A tryptophan, set in a loop beside a proline, was the most distinctive residue of this site on HCS1, the chloroplastic biotin--protein ligase 1 of Arabidopsis thaliana. The site also took in helical and strand segments, and the binder designed against it was an 86-residue minibinder. All structures and binding effects described here were computed, and none was measured.

Target sequence: AMESDASCSLVLCGKSSVETEVAKGLKNKNSLKLPDNTKVSLILESEAKNLVKDDDNSFNLSLFMNSIITHRFGRFLIWSPRLSSTHDVVSHNFSELPVGSVCVTDIQFKGRGRTKNVWESPKGCLMYSFTLEMEDGRVVPLIQYVVSLAVTEAVKDVCDKKGLPYIDVKIKWPNDLYVNGLKVGGILCTSTYRSKKFNVSVGVGLNVDNGQPTTCLNAVLKGMAPESNLLKREEILGAFFHKFEKFFDLFMDQGFKSLEELYYRTWLHSEQRVIVEDKVEDQVVQNVVTIQGLTSSGYLLAVGDDNQMYELHPDGNSFDFFKGLVRRKI

Starting binder sequence: MTIKITFTIESNGLTIYVEVTVSDPEEAAEVFRWLLELAEKFGVEKVEIEVRVEENGKTYKFTVKAETPEEALRILEEIIKRVKEL

Here is the predicted structure of the unmutated complex.
């Protein structure tokens, strides 16, 4: 077989007795599965002393859970010191887990068969995935923008509460996060449609305290305020769920319009001018456009100097926003 | 008979993996129509759908790759015919 019989230990942690009873049920039935025939051992937090490392870089389950004030999201946590994918844990086991469950790992690798650098996500990165449900497929893609906003607002909130300088995390459409022109995070959303609902799994990677290189939040913060307290993954994740739950409720009740003003304030592309290249009769035609925002479907809306409206698609265009060039595919 | 239909939509950096399981070909046809409407709403023209059919202990696998929703529908209708012959 291509895959070995690898094993994986997942630590289950609930915010309250309700979630703790769910964890006990899952463990007793050994209900969680991973792809590639990985054997899964489920361990309750109360049993996990030997798995919790003593070093400062291990995700602190108690610190995170004490910070949770949400009613739905982040109340059931799955942790492992190492995983191939937090996204696989929540997406493959969606029906077994409470909606809003989160999986976190200290080190994420890309599974067997990758090159010798399977450790591309060193300790200090906030690597997590969580679940939600939606019914309207037309707005499912917009959830990635809600998540992006919640990440940027969470970082701002934690910095404000700790008296730290503002770290200007910007959203690069459609799903990347940037500071000072360098990528610090990314968002991946997938969905399964079952029983007339979209089961959405959201993966987030955010470079908080990687130890290396110069593109993490704490490196930026150290450059701005060398003697200040640094950001912790647990604080950011707690703040993320607080912001996300509020934004998600607004989004579900009032649509993305309710969040647009705040989103565009953190958006890398406000009033950005780019060149859109089209191929007309084997000729390359260039038009200069100004980015206006998002369409109702979540694509880029731009207006040209010719007053023509343009809708730009990531899967239908070649993008280099830093060079100001967007090519339209046929 | 167990018919598992999977479809991946990539839109705006979002990957939507649609998975539906039905027990007969008529339900599968209804799902196919719905999937193509969903693809249209997301502006996705290229379609890739995987259909797995389990019947009498055997597994049959069909992959639909089409450049337009109309082409995809025609191929999916042919798959329905093949599945009914099982």
């Amino acid at each position: 077989a291509m895959e070995s019989d690898a094993s994986c230990s997942l630590v289950l942690c609930g915010k309250s007795s309700v979630e703790t009873e769910v964890a006990k049920g899952l463990k007793n039935k050994n209900s969680l599965k991973l792809p590639d025939n990985t054997k899964v051992s489920l361990i309750l937090e109360s049993e996990a002393k030997n798995l919790v490392k003593d070093d400062d870089n291990s995700f602190n389950l108690s610190l995170f859970m004490n910070s949770i004030i949400t009613h739905r999201f982040g109340r059931f946590l799955i942790w492992s010191p190492r995983l191939s994918s937090t996204h696989d844990v929540v997406s493959h086991n969606f029906s077994e887990l409470p909606v809003g469950s989160v999986c976190v790992t200290d080190i994420q690798f890309k599974g067997r068969g990758r090159t010798k650098n399977v450790w591309e996500s060193p300790k200090g990165c906030l690597m997590y995935s969580f679940t939600l449900e939606m019914e309207d497929g037309r707005v499912v893609p917009l959830i990635q923008y809600v998540v992006s906003l919640a990440v940027t607002e969470a970082v701002k909130d934690v910095c404000d509460k700790k008296g730290l300088p503002y770290i200007d995390v910007k959203i690069k459409w459609p799903n990347d996060l940037y500071v000072n022109g360098l990528k610090v995070g990314g968002i991946l959303c997938t969905s399964t449609y079952r029983s007339k609902k979209f089961n959405v799994s959201v993966g987030v990677g955010l470079n908080v305290d990687n130890g290396q290189p110069t593109t993490c939040l704490n490196a930026v913060l150290k450059g701005m305020a060398p003697e200040s307290n640094l950001l912790k993954r647990e604080e950011i994740l707690g703040a993320f769920f607080h912001k996300f739950e509020k934004f998600f409720d607004l989004f579900m009740d009032q649509g993305f319009k309710s969040l647009e003003e705040l989103y565009y304030r953190t958006w890398l592309h406000s009033e950005q001018r780019v060149i859109v290249e089209d191929k007309v009769e084997d000729q390359v035609v260039q038009n200069v456009v100004t980015i206006q925002g998002l369409t109702s479907s979540g694509y880029l809306l731009a207006v040209g100097d010719d007053n023509q409206m343009y809708e730009l698609h990531p899967d239908g265009n070649s993008f280099d926003f830093f060079k100001g060039l967007v090519r339209r595919k046929i | 008979m167990t018919i598992k239909i999977t479809f991946t939509i990539e839109s705006n950096g979002l990957t939507i993996y649609v998975e539906v399981t039905v027990s007969d070909p008529e339900e599968a046809a209804e799902v196919f129509r719905w999937l193509l409407e969903l693809a249209e709403k997301f502006g996705v023209e290229k379609v890739e759908i995987e259909v797995r059919v389990e019947e009498n202990g055997k597994t049959y696998k069909f992959t639909v790759k089409a450049e337009t929703p109309e082409e995809a529908l025609r191929i999916l209708e042919e798959i329905i015919k093949r599945v009914k012959e099982l």

That tryptophan was the target's W173. Every residue numbered above 100 here belongs to the target, and all the others belong to the binder. Each variant was made from the best design so far, called the template, and compared with it. The first template was the starting design, which could not be placed on the target with confidence.

In the computational screen, Y17D with F42L was predicted to leave binding as poor as before. The mutations put an acid in place of an aromatic ring on the binder's second strand and a smaller hydrophobic side chain on its first helix. Neither design had a reliable pose, so there were no contacts to explain the result. The template stayed as it was.

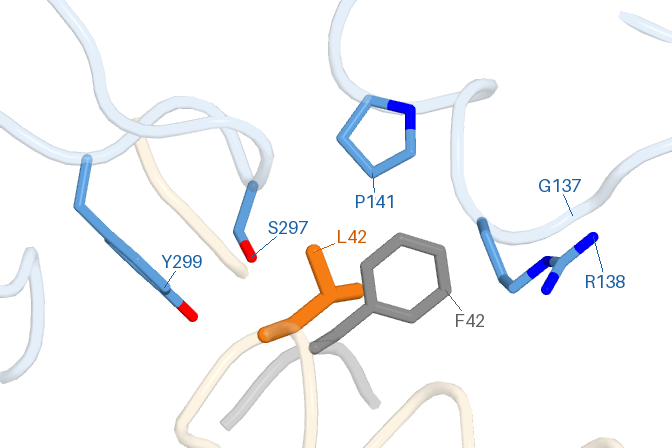
F42L is shown with target residues G137, R138, P141, S297 and Y299, with the old side chain in gray, the new one in orange and the target's residues in blue. Here and below, any dashes link polar atoms that lie close in one sampled model; the text follows the consensus of the predictions, so the two can differ.

For T8K, T15Y and Y17T together, no change in binding was predicted. The first added a positive charge to the first strand, while the other two in effect moved a tyrosine two places along the second. The binder still found no settled position, and the mutations were dropped.

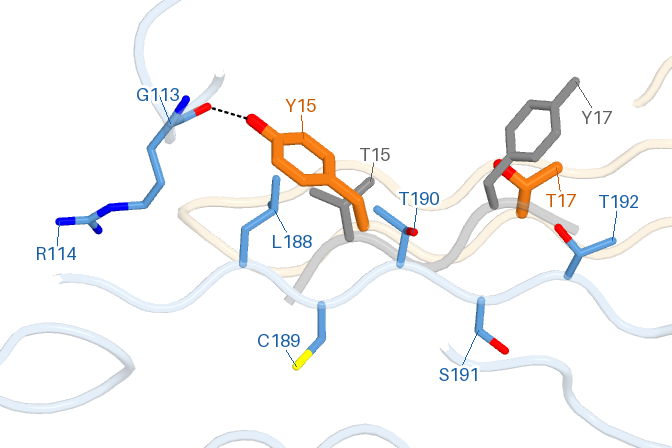
T15Y and Y17T are shown with target residues G113, R114 and L188 through T192.

Modelling of N12M, L14M and V64I against the target placed the variant level with the template. Methionines replaced a polar loop residue and a branched leucine on the second strand, and a fourth-strand valine grew by one carbon. The added nonpolar surface did not yield a dependable pose, and the variant was set aside.

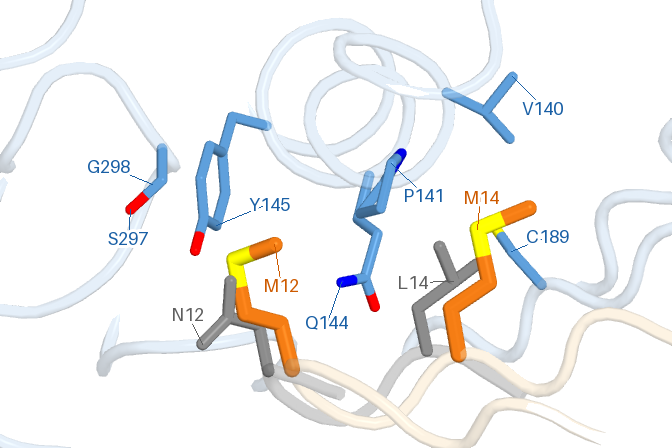
N12M and L14M are shown with target residues including V140, P141, Q144 and C189.

The pairing of N12M with T15E was predicted to be a neutral change. Here the loop methionine came with a negative charge on the second strand. Placement remained uncertain, which left little to learn about either side chain, and the starting design remained the template.

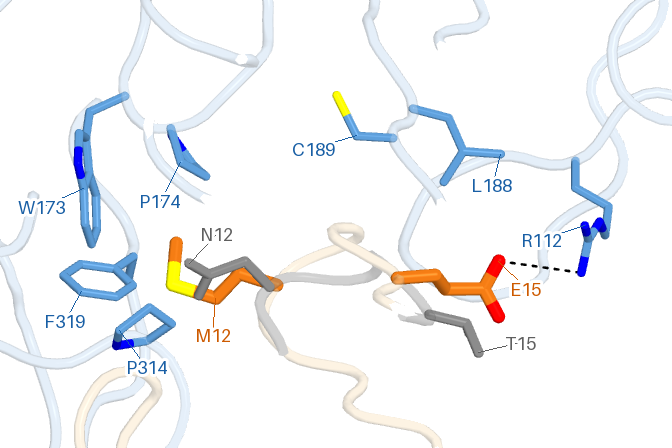
N12M and T15E are shown with target residues including W173, P174, L188 and C189, with the old binder laid onto the new pose.

The predicted effect of G13K, L14M and K41W on binding was a large improvement. The binder now took a well-defined pose. Its K13, formerly a flexible loop glycine, rested against target P174. M14 lay among V140, P141 and I143 of a target helix and C189, T190 and S191 of a target strand, a largely nonpolar patch suited to a pliable hydrophobic side chain. On the binder's first helix, W41 lay against R138, S296 and S297 and donated a hydrogen bond to the R138 backbone.

An indole can lie along an arginine side chain, whereas the old lysine would have brought a like charge to that spot. Still, no single mutation could take the credit, and L14M had already appeared in another combination without benefit. All three were carried forward in the new template.

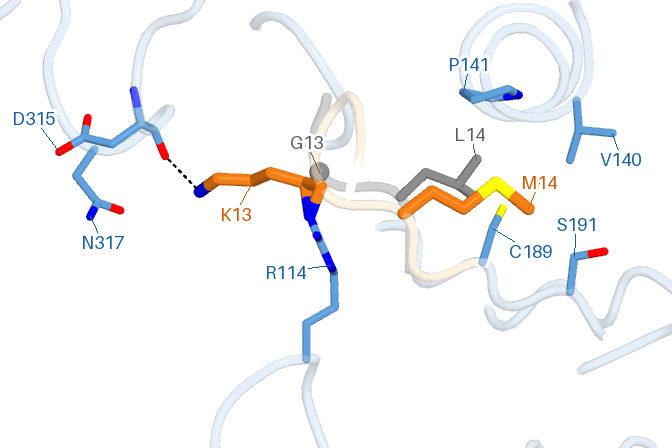
L14M and G13K are shown with target residues including R114, V140, P141, C189 and S191.

Given N12H and F42L, the variant was expected to fall far short of the template in binding. In the template, N12 had touched Y299 and hydrogen-bonded to the G298 backbone, while its own backbone bonded to Q144. F42 had covered G137, R138 and P141, with a backbone hydrogen bond to Y299. With both replaced, the defined pose was lost. Leucine may have covered the target helix less well than a flat ring, or histidine may have fitted poorly beside Y299, but the two effects could not be separated. Neither mutation was kept.

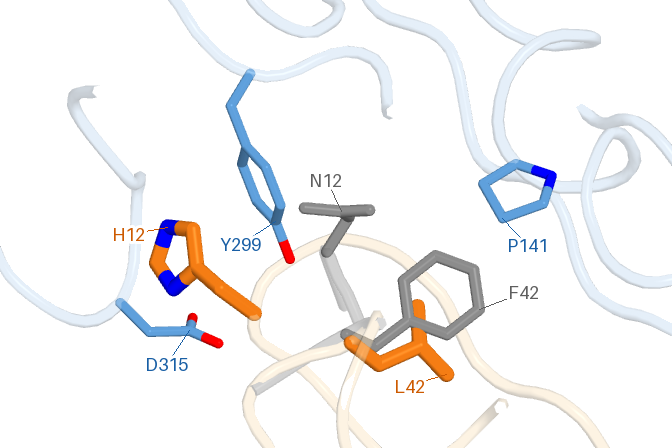
N12H and F42L are shown with target residues P141, Y299 and D315, with the old binder laid onto the new pose.

In the screen, S11A with W41K was predicted to weaken binding greatly. The binder shifted to a different pose, in which neither position kept a steady hold on the target. Gone were the hydrogen bond from first-strand S11 to Y299 and all of the W41 contacts with R138, S296 and S297. Returning a lysine to the neighborhood of R138 was a plausible cause, although this variant alone could not exclude the lost serine hydroxyl. The template was retained.

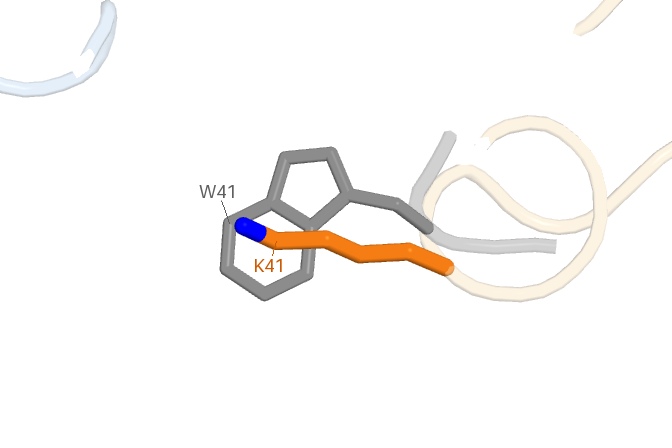
W41K is shown with the old binder laid onto the new pose and no target residue close enough to draw.

For N12M alone, the predicted change in binding was an increase. This loop position gave up the asparagine's hydrogen bond to G298 but kept its backbone bond to Q144 and its contact with Y299. The longer methionine also lay against P141, W173, S297 and G298, and neighboring K13 picked up a contact with N175. Filling a space bordered by a proline and two aromatic residues was probably worth more than the lost polar bond. The same mutation had brought no gain in earlier combinations, which suggested that it needed an established pose to help. This variant became the template.

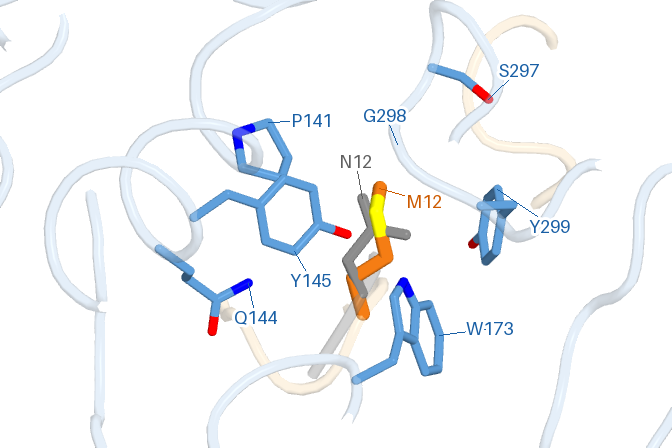
N12M is shown with target residues P141, Q144, Y145, W173, S297, G298 and Y299.

Modelling of A66V against the target put it about level with the template. Neither alanine nor the bulkier valine made lasting contact with the target from this fourth-strand position, which probably explained the indifference. Elsewhere, K13 traded its contact with N175 for a hydrogen bond to N317, and E19 came against R194, with no clear net benefit. The mutation was not adopted.

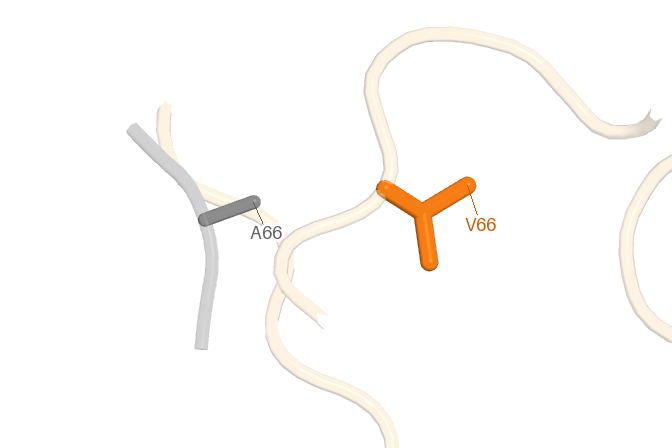
A66V is shown with the old binder laid onto the new pose and no target residue near enough to appear.

T15E was likely, by prediction, to be a neutral change. Both threonine and glutamate at this second-strand position made the same backbone-to-backbone hydrogen bond with target S191. Strand pairing uses main-chain atoms, which probably let it accept the longer, charged side chain. K13 lost its contact with N175 at no evident cost, and the template kept T15.

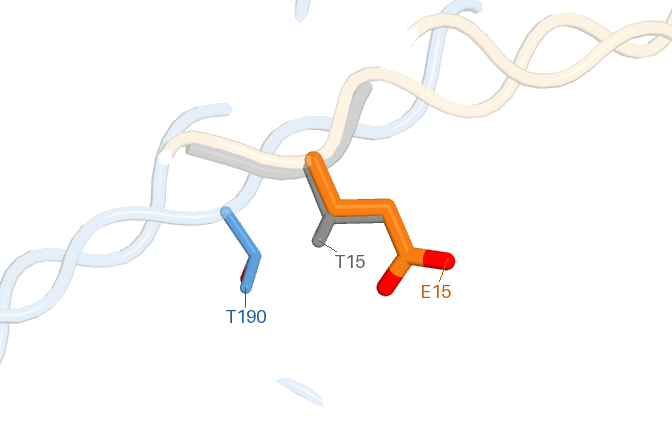
T15E is shown with target residue T190.

The predicted effect of M14S and Y17Q on binding was a large impairment. M14 had nestled against V140, P141, C189 and T190, and the Y17 backbone had paired with S191 and Y193. The variant adopted another pose, with S14 against W173 and Q17 only grazing Q144. Serine was probably too short and polar to fill the patch that methionine had occupied. Since position 17 had bonded through its backbone, M14S was the likelier cause, though it was not tested alone. Both mutations were discarded.

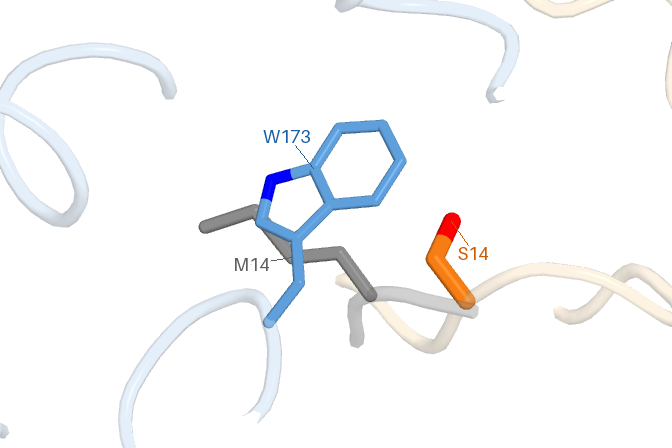
M14S is shown with target residue W173, with the old binder laid onto the new pose.

Given M1S, S11A and Y17E, the variant was expected to surpass the template slightly in binding. Position 1, at the binder's N-terminus, had no steady target contact before or after. A11 gave up the serine's hydrogen bond to Y299 and only brushed P141, Q144 and Y299, while E17 preserved the backbone pairing with S191 and Y193. W41 gained a backbone hydrogen bond to S297, and K13 left N175.

These contacts did not clearly assign the small gain to any one mutation, and all three entered the template. Their acceptance did suggest that the S11 hydroxyl and Y17 ring were dispensable, pointing to W41K and M14S as the main causes of the earlier changes of pose.

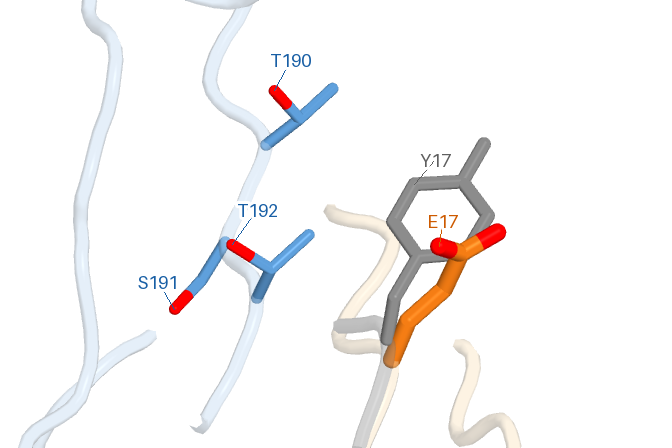
Y17E is shown with target residues T190, S191 and T192.

In the screen, W41Y was predicted to leave binding about unchanged. Tyrosine still lay against R138 and S297 from the first helix, but it lacked the tryptophan's contact with S296 and the hydrogen bonds to R138 and S297. A11 settled against P141, and K13 met R114, a contact that also brought two positive charges close. Set beside the lysine result, this implied that an aromatic face at position 41 mattered more than those hydrogen bonds. The template kept W41.

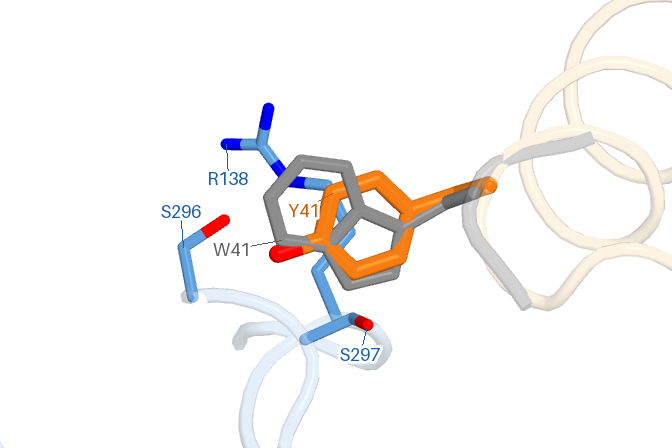
W41Y is shown with target residues R138, S296 and S297.

For E17I, the predicted change in binding was essentially none. Isoleucine, a branched hydrophobic residue well suited to strands, held the same backbone bonds to S191 and Y193 as glutamate and tyrosine had. That chemical range suggested that the main chain did the work here. New contacts from K13 to S318 and F319, and from E19 to T192, brought no clear advantage, so E17 stayed.

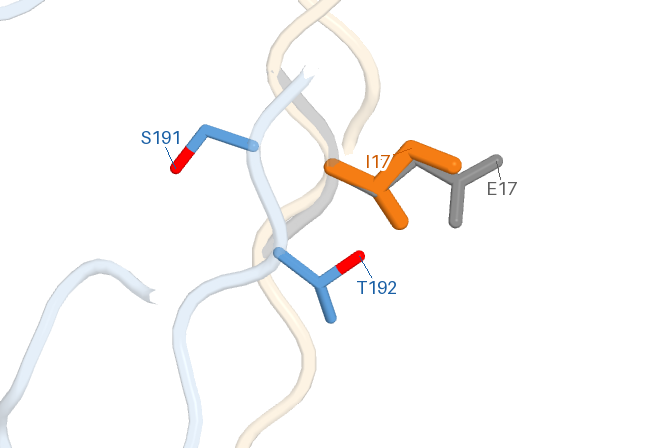
E17I is shown with target residues S191 and T192.

The best design overall was the template carrying M1S, S11A, N12M, G13K, L14M, Y17E and K41W. It had a confidently modelled interface and was predicted to bind far better than the starting design.

Final binder sequence: STIKITFTIEAMKMTIEVEVTVSDPEEAAEVFRWLLELAEWFGVEKVEIEVRVEENGKTYKFTVKAETPEEALRILEEIIKRVKEL

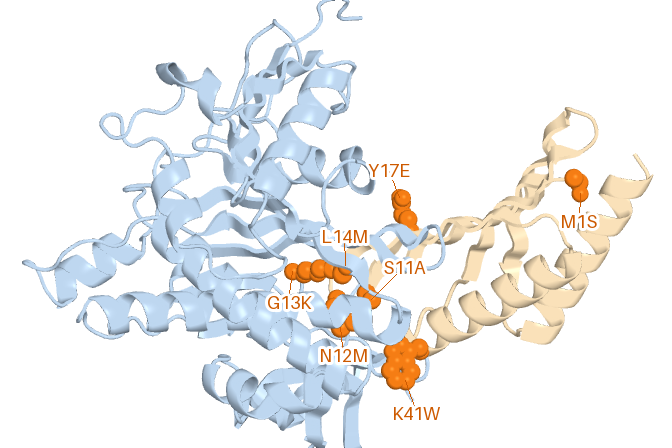
The whole final complex is shown with the target in pale blue, the binder in pale orange and the side chains that differ from the start as orange spheres.

The predictions favored a binder that paired a strand with the target and laid hydrophobic side chains beside it. The backbones of binder positions 15, 17 and 19 bonded to target S191 and Y193, with latitude in the side chains at 15 and 17. I16 met V140, P141 and F198, while V18, V20 and W34 gathered at Y193, L38 lay on G137 and R138, and E19 formed a salt bridge with R194. None of those six was varied, so their preferences remained untested.

Among the mutated positions, the clearest preference was for methionine over asparagine at 12, reaching P141, W173 and Y299. The predictions also favored a flexible hydrophobic residue at 14, tryptophan or tyrosine at 41 against R138, and phenylalanine at 42, although much of that evidence came from combined mutations. K13 rested on P174, but its other partners shifted and its own contribution was never isolated. The choices to avoid, each seen alongside a second mutation in a large predicted loss, were a small polar residue at 14, lysine at 41, and histidine at 12 together with leucine at 42.